# Nanobody design against a glycoside hydrolase family 13 N-terminal domain-containing protein

The target is a glycoside hydrolase family 13 N-terminal domain-containing protein from Desulfobulbaceae.

Target sequence: MKRVFCLCVGVTLLSGCASHSCRVEGGTLTLLLDRPGAAQVALAISLDRFTPRPAHRTSDAWAVSVPAGASFRYFYLVDNQVFLPDCRLREQDDFGAWNCVYEPEL

Starting nanobody, numbered sequentially along the chain: QVQLVQSGGGLVQAGGSLRLSCAASVRIDDLLSMGWYRQAPGKQRELVADIFVGGWTNYADSGKGRFTISRDNAKNTVYLQMNRLKPEDTAVYYCHAMSREGRNDKAWGQGTQVTVSS

Predicted complex (target, then binder):
Amino acid sequence: MKRVFCLCVGVTLLSGCASHSCRVEGGTLTLLLDRPGAAQVALAISLDRFTPRPAHRTSDAWAVSVPAGASFRYFYLVDNQVFLPDCRLREQDDFGAWNCVYEPEL
Amino acid sequence: QVQLVQSGGGLVQAGGSLRLSCAASVRIDDLLSMGWYRQAPGKQRELVADIFVGGWTNYADSGKGRFTISRDNAKNTVYLQMNRLKPEDTAVYYCHAMSREGRNDKAWGQGTQVTVSS
Repeated sequence: MKRVFCLCVGVTLLSGCASHSCRVEGGTLTLLLDRPGAAQVALAISLDRFTPRPAHRTSDAWAVSVPAGASFRYFYLVDNQVFLPDCRLREQDDFGAWNCVYEPEL
Repeated sequence: QVQLVQSGGGLVQAGGSLRLSCAASVRIDDLLSMGWYRQAPGKQRELVADIFVGGWTNYADSGKGRFTISRDNAKNTVYLQMNRLKPEDTAVYYCHAMSREGRNDKAWGQGTQVTVSS
């Protein structure tokens, strides 16, 4: 089983100052969000036109898994609010909204 | 541009019920969310309820347990069922939609007055 660090925030950022992280294992990307006060969290990714995917609470974070292997844009919904985590790779869409960018194999 | 057409407001006695409707000019499966905000005189506009693509719903505490949001994809329409209405529910209710790609390109309905008399 192979584990690689995600590049959700520029070059492989693993520091304890990041509020989110990710890992890739066996073709699955698991995104983790550190929001212990949140009642609900969902991930929205461009691959399915931002259909909200509920995250589940673990002991350390909110977790949600999506297929690895394709680039996509994403944001979170935290307690019914759009939330953009501290990601280094970002792009602005045609209507001025910022999205985080996931790129595999950077 | 997404256009939203509202119906269903009016005057009702306290304890009564109303159903608000909001029809979208596009398939509601193509939107990230639809829902309602309300604004009473002298107050800020506040969320009442919304429903996201995939069926995820959210309710403000003020209407939780009394209000139900639902959608009918065949009619491109979202409904807000408001039960056990109170005078403090009196406001203009605005339908709201958020696009999937380009979520800052938001749409608002024309507003409908809901008046709850004691």

None of these binders has been made or tested; their structures and binding effects are all predictions.

## Contacts around target L77, F75 and R49

Q: In step 1, the starting design is the incumbent, or best so far. Binder F52, in CDR2, packs against target L77. What does the swap F52->V do?

A: Predicted affinity is far lower, and the complex cannot be modelled with confidence. Valine is hydrophobic too, but probably too short to replace the ring against L77.

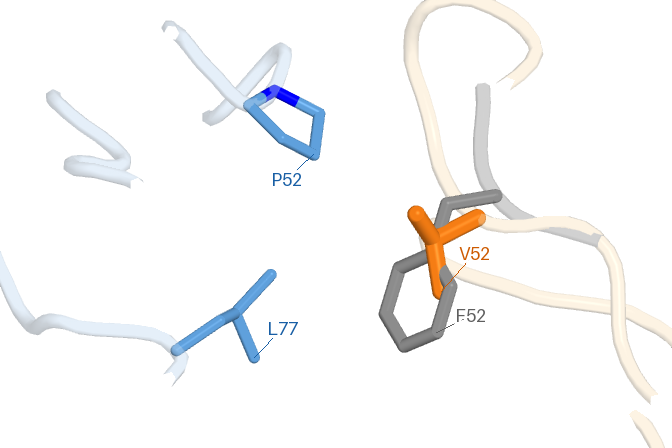
Binder F52->V overlaid on the earlier pose near target P52 and L77, with the old side chain gray, the new one orange and target residues blue. In every panel, a dashed line is a polar contact in that particular model; the description keeps to bonds found in a majority of the models.

Q: Binder R103, in CDR3, lies against target F75, V82 and A97, and hydrogen-bonds to N99 and the W98 backbone. How does step 2, R103->K, fare?

A: It brings a large predicted loss, with no reliable pose. Lysine keeps the charge, so the site likely depends on arginine's reach and its flat, hydrogen-bonding guanidinium group.

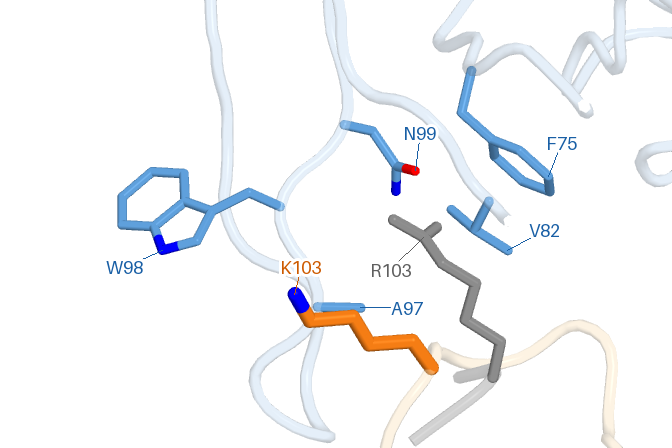
Binder R103->K overlaid on the earlier pose, with target F75, V82, A97, W98 and N99.

Q: Step 3 pairs L32->Y with R100->K. Binder L32, in CDR1, touches target F75. Binder R100, in CDR3, rests against target R49 despite their like charges, and hydrogen-bonds to T51 and the backbone of D48 and R49. What happens?

A: Predicted affinity is much lower, and the binder's placement is uncertain. Tyrosine adds bulk and lysine offers fewer hydrogen-bond donors, but this step cannot separate their effects.

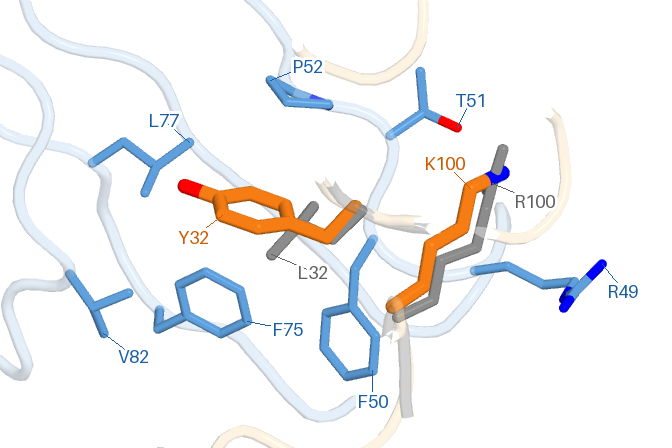
Binder L32->Y and R100->K overlaid on the earlier pose, near target R49, T51 and F75.

Q: Step 4 changes binder R100 alone. What comes of R100->F, which puts a ring where arginine bonds to the target's D48–T51 loop?

A: The result is a large predicted loss and no dependable pose. The charge clash with target R49 is removed, but so are the side-chain hydrogen bonds, which seem to matter more in this design.

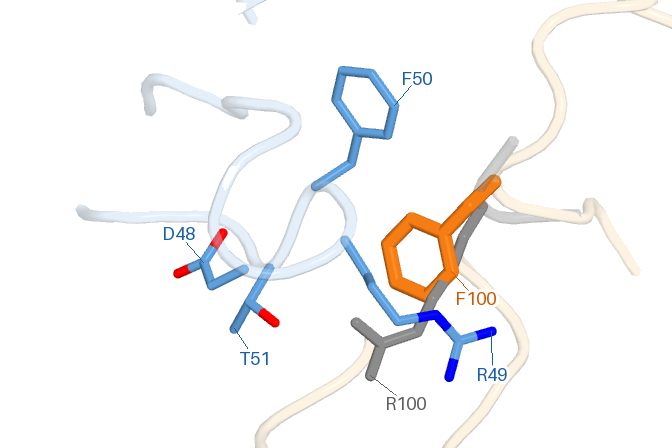
Binder R100->F overlaid on the earlier pose, with target D48, R49, F50 and T51.

Q: And step 5, R100->Y, which offers the same target loop a ring with a hydroxyl?

A: Predicted affinity is again far lower, without a trustworthy pose. A hydroxyl on a rigid ring apparently cannot reproduce arginine's bonds to the loop.

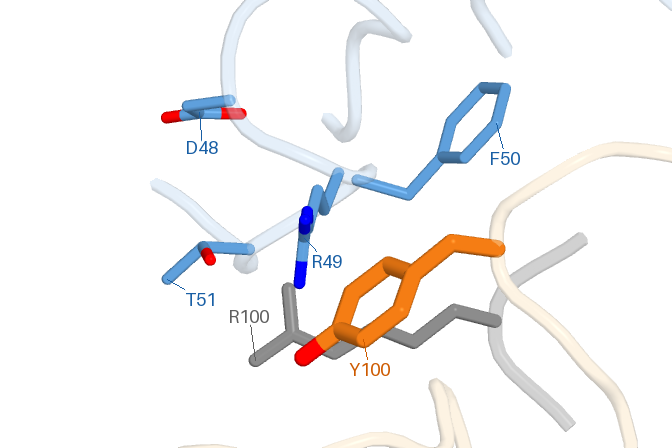
Binder R100->Y beside target D48, R49, F50 and T51.

## CDR2 and the other binding loops

Q: Binder W56, in CDR2, packs against target Q40 and A42. What is the effect of step 6, W56->L?

A: Predicted affinity is about the same, and the incumbent stays. Leucine only grazes target P52, which suggests that the tryptophan's packing is not essential here.

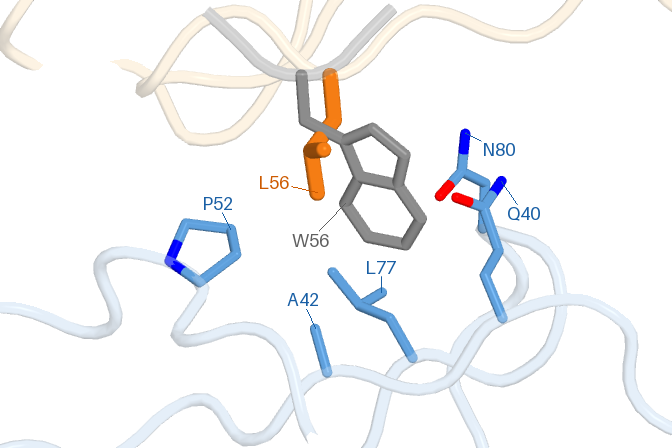
Binder W56->L with target Q40, A42, P52, L77 and N80.

Q: Step 7 makes the swap L32->F, where the binder's leucine meets target F75. How does it turn out?

A: A large predicted loss follows, and no pose is modelled with confidence. The space beside F75 may be too tight for a ring, which would also fit the tyrosine in step 3.

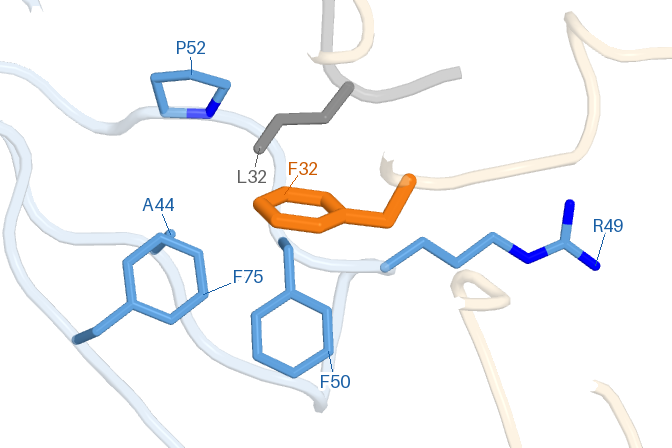
Binder L32->F near target F50, P52 and F75.

Q: Binder N58, in CDR2, touches target N80. What does step 8, N58->Y, do?

A: Predicted affinity is higher, and this design becomes the incumbent. Y58 packs against target D79 as well as N80. The broader ring probably covers more of this polar loop while its hydroxyl remains at ease near water.

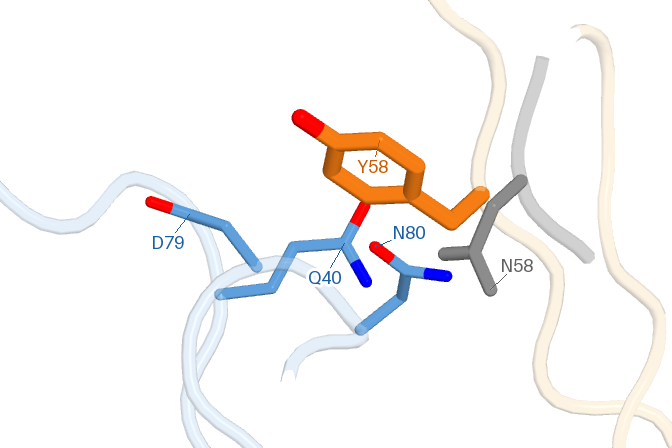
Binder N58->Y with target Q40, D79 and N80.

Q: With Y58 in place, step 9 tries R100->N at the binder's contact with target D48, R49 and T51. What is the outcome?

A: Predicted affinity is far lower, and the pose is unreliable. Asparagine can form hydrogen bonds, but is likely too short to reach arginine's partners.

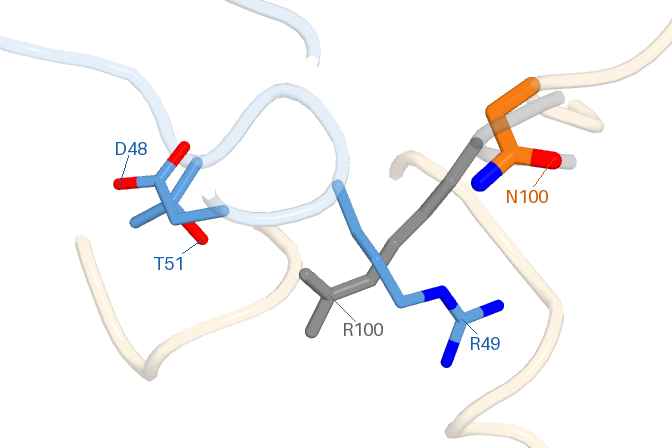
Binder R100->N with target D48, R49 and T51.

Q: Step 10 combines W56->F and Y58->N. In the incumbent, W56 lies against target Q40, V41, A42 and P54, and Y58 against D79 and N80. How does the pair fare?

A: It gives a large predicted loss and no credible pose. Undoing step 8 presumably costs something, but the starting design holds a pose with N58, so F56 may contribute. The contacts do not explain why phenylalanine would be less acceptable than leucine.

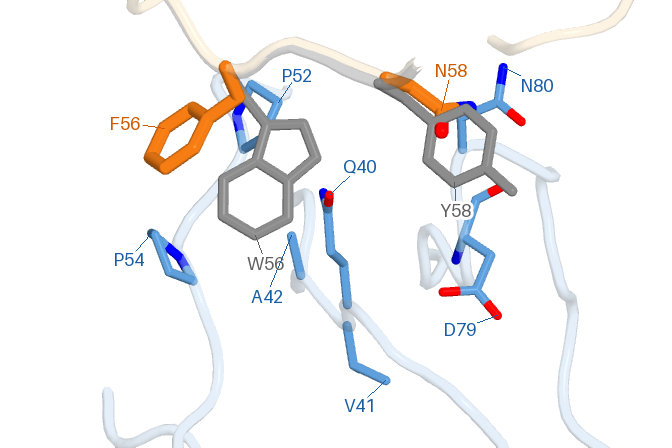
Binder W56->F and Y58->N overlaid on the earlier pose, near target Q40, A42, D79 and N80.

Q: Step 11 joins Y58->N, at the contact with target D79 and N80, to D105->E in CDR3, where the binder's aspartate touches target F95. What follows?

A: Predicted affinity is lower. N58 hydrogen-bonds to target Q40 and N80 but no longer touches D79, and binder F52 loses contact with N80. E105 still meets F95. Giving up the tyrosine could account for the loss, so the effect of E105 remains unclear.

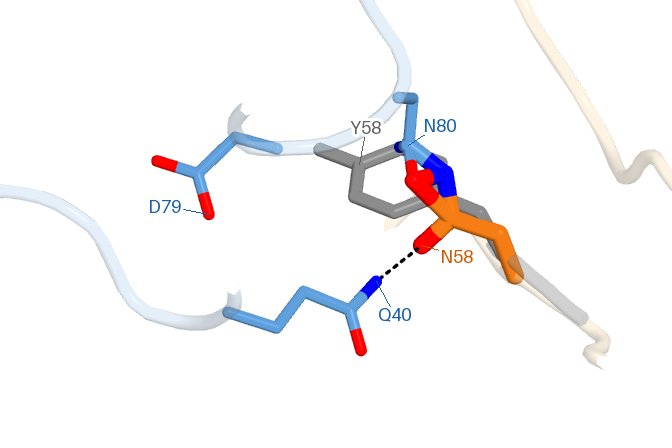
Binder Y58->N with target Q40, D79 and N80.

Q: Binder F52 packs against target P52, L77 and N80 in the incumbent. What does step 12, F52->G, do?

A: The predicted loss is large, and the binder cannot be placed reliably. Glycine probably leaves a gap over this patch and may loosen CDR2 as well.

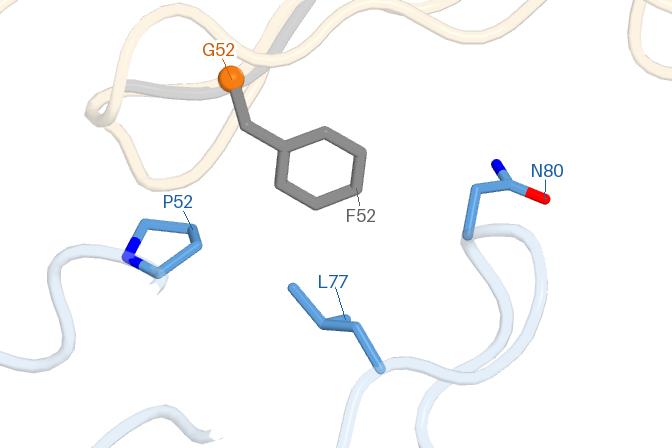
Binder F52->G overlaid on the earlier pose, with target P52, L77 and N80.

Q: Binder V53, in CDR2, rests against target T51 in the incumbent. How does step 13, V53->P, fare?

A: Predicted affinity is lower. Proline touches target P52 instead, and binder E101 gains contact with target F50, while binder R100 loses its bond to the target D48 backbone. Proline may constrain CDR2 without offering any polar contact in return.

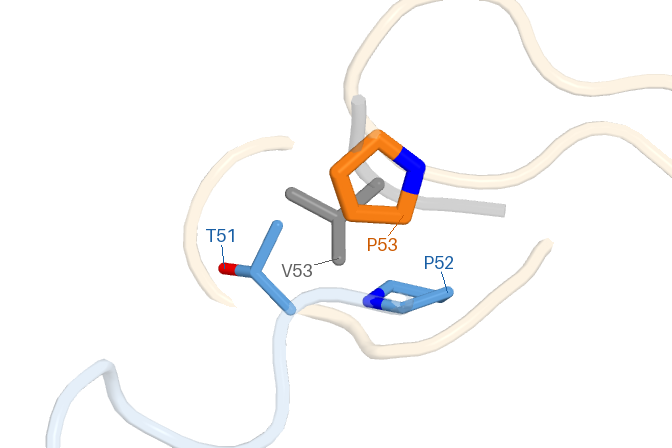
Binder V53->P with target T51 and P52.

Q: Step 14 pairs Y58->N, beside target D79 and N80, with N104->T in CDR3. Binder N104 touches target A97 and hydrogen-bonds to the G96 backbone. What happens?

A: Predicted affinity is much lower, with no dependable pose. Branched threonine may be unable to keep the G96 bond, but the tyrosine is removed too, so the loss cannot be assigned to one swap.

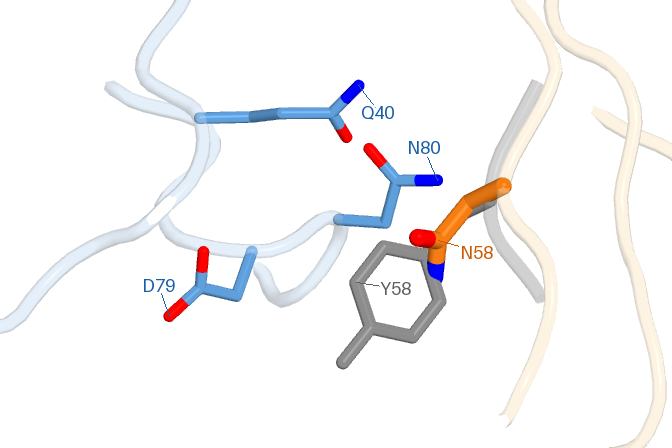
Binder Y58->N beside target Q40, D79 and N80.

Q: Step 15 combines F52->V with E101->Y in CDR3. Binder F52 covers target P52, L77 and N80, and binder E101 forms a salt bridge with target R49. What is the result?

A: This is a large predicted loss. V52 keeps target P52 and N80 but misses L77, and Y101 trades the salt bridge for packing against target F50 and F95. Binder D50 gains a backbone hydrogen bond with target N80, while binder N104 and D105 leave target A97 and F95. Step 1 suggests that valine could explain the loss, leaving Y101's own effect unknown.

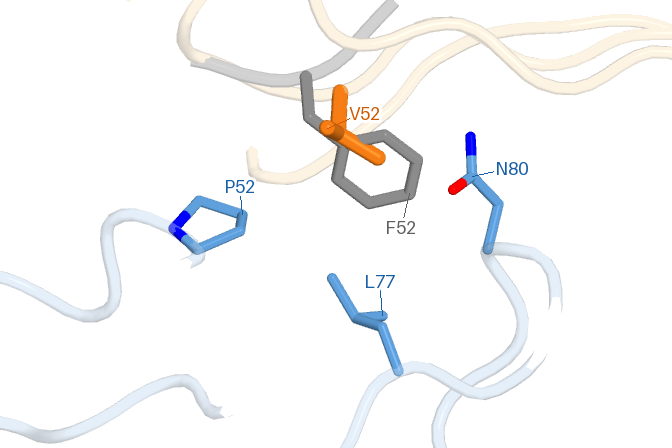
Binder F52->V with target P52, L77 and N80.

## The target loop at R49, F50 and T51

Q: Step 16 makes the swap V53->R, where the binder's valine touches target T51. What does it do?

A: It yields a predicted gain and a new incumbent. R53 hydrogen-bonds to the backbone of target R49, despite the nearby like charge. Binder R100 gives up its backbone bonds to target D48 and R49 and moves away from that charge, and binder E101 gains contact with target F95. R53 appears to take over the job of holding this loop.

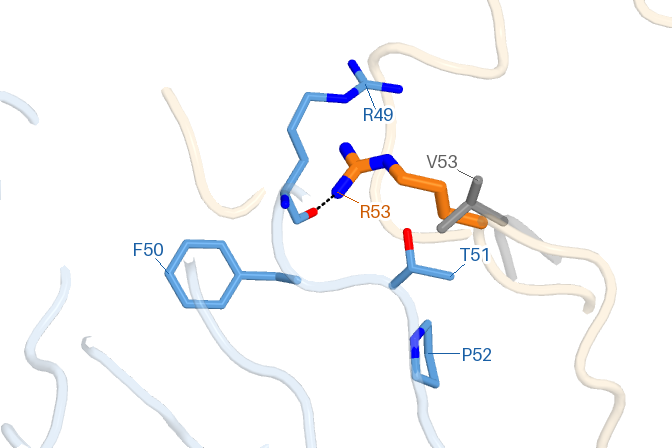
Binder V53->R with target R49, F50, T51 and P52.

Q: Step 17 makes the CDR3 swaps M98->R and R100->I. Binder M98 packs against target V82, and binder R100 now touches target F75 and hydrogen-bonds to N99. How does the design fare?

A: Predicted affinity is higher, and both swaps enter the incumbent. I100 packs against target F50, while R98 only brushes N80 and V82. Binder R53 adds packing against F50 and a hydrogen bond to T51, and binder G102 gains a backbone hydrogen bond with target D93. With R53 holding the loop, position 100 may be free to turn hydrophobic, although neither swap is tried alone.

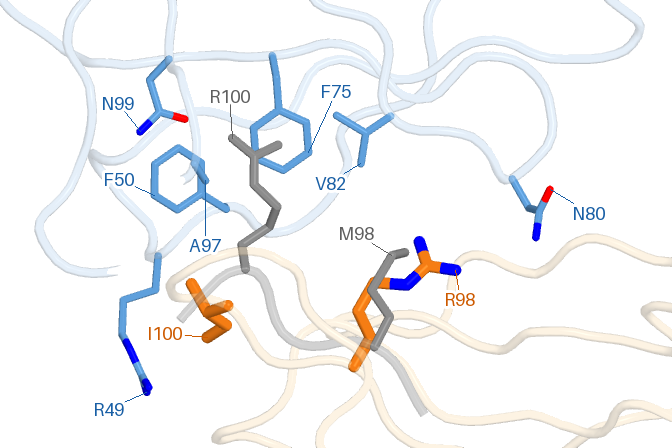
Binder M98->R and R100->I near target F50, F75, N80 and V82.

Q: Binder I100 sits against target F50. What comes of step 18, I100->Y?

A: Predicted affinity is lower, so isoleucine stays. Y100 still meets F50, and binder W56 gains contact with target P54. However, binder R53 loses its F50 packing and T51 bond, and binder G102 its bond with target D93. The larger ring probably displaces its neighbours.

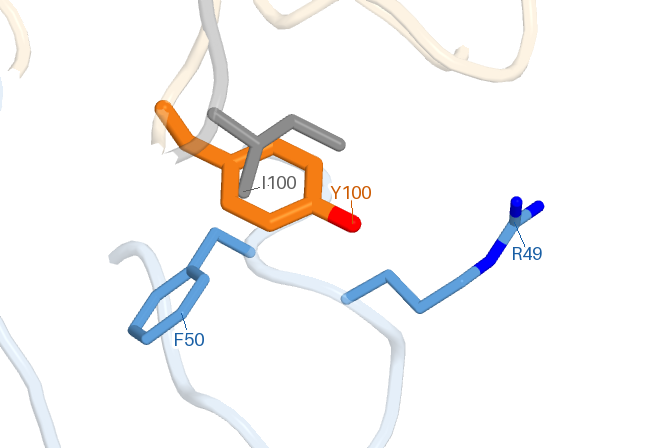
Binder I100->Y with target R49 and F50.

## What this target wants from a binder

The best design is the one from step 17, carrying V53->R, N58->Y, M98->R and R100->I. Its predicted affinity is far higher than the starting design's, and its interface is modelled with confidence.

Final sequence: QVQLVQSGGGLVQAGGSLRLSCAASVRIDDLLSMGWYRQAPGKQRELVADIFRGGWTYYADSGKGRFTISRDNAKNTVYLQMNRLKPEDTAVYYCHARSIEGRNDKAWGQGTQVTVSS

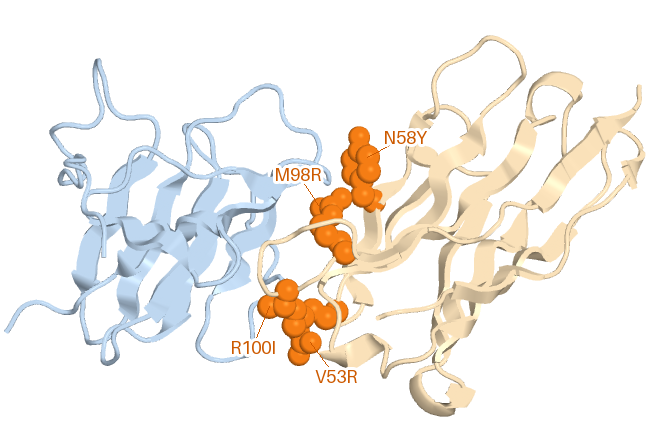
The final complex, with the target pale blue, the binder pale orange and side chains that differ from the start as orange spheres.

The predictions favor a large aromatic at binder position 52, covering target P52, L77 and N80, and tyrosine at 58, against Q40, D79 and N80. They favor leucine at binder 32, beside target F75, and arginine at 103, which packs against F75 and V82 while bonding to N99 and the W98 backbone.

The target's R49–T51 loop appears to want hydrogen bonds from an arginine, even with R49's own charge close by. Binder R100 supplies them at first. Once R53 does so, isoleucine at 100 suits target F50 better than tyrosine, in a design that also carries R98, whose own contribution is unknown.

Binder W56 stays against target Q40, A42, P52 and L77, though leucine is tolerated there in the starting design. Binder D30's salt bridge with target R49 and binder G102's backbone bond with target D93 are also present, but neither position is varied.

In the binder, the predictions argue against small residues at 52, rings at 32 or 100, proline at 53, lysine at 103, and removing R100 before another residue holds the target loop.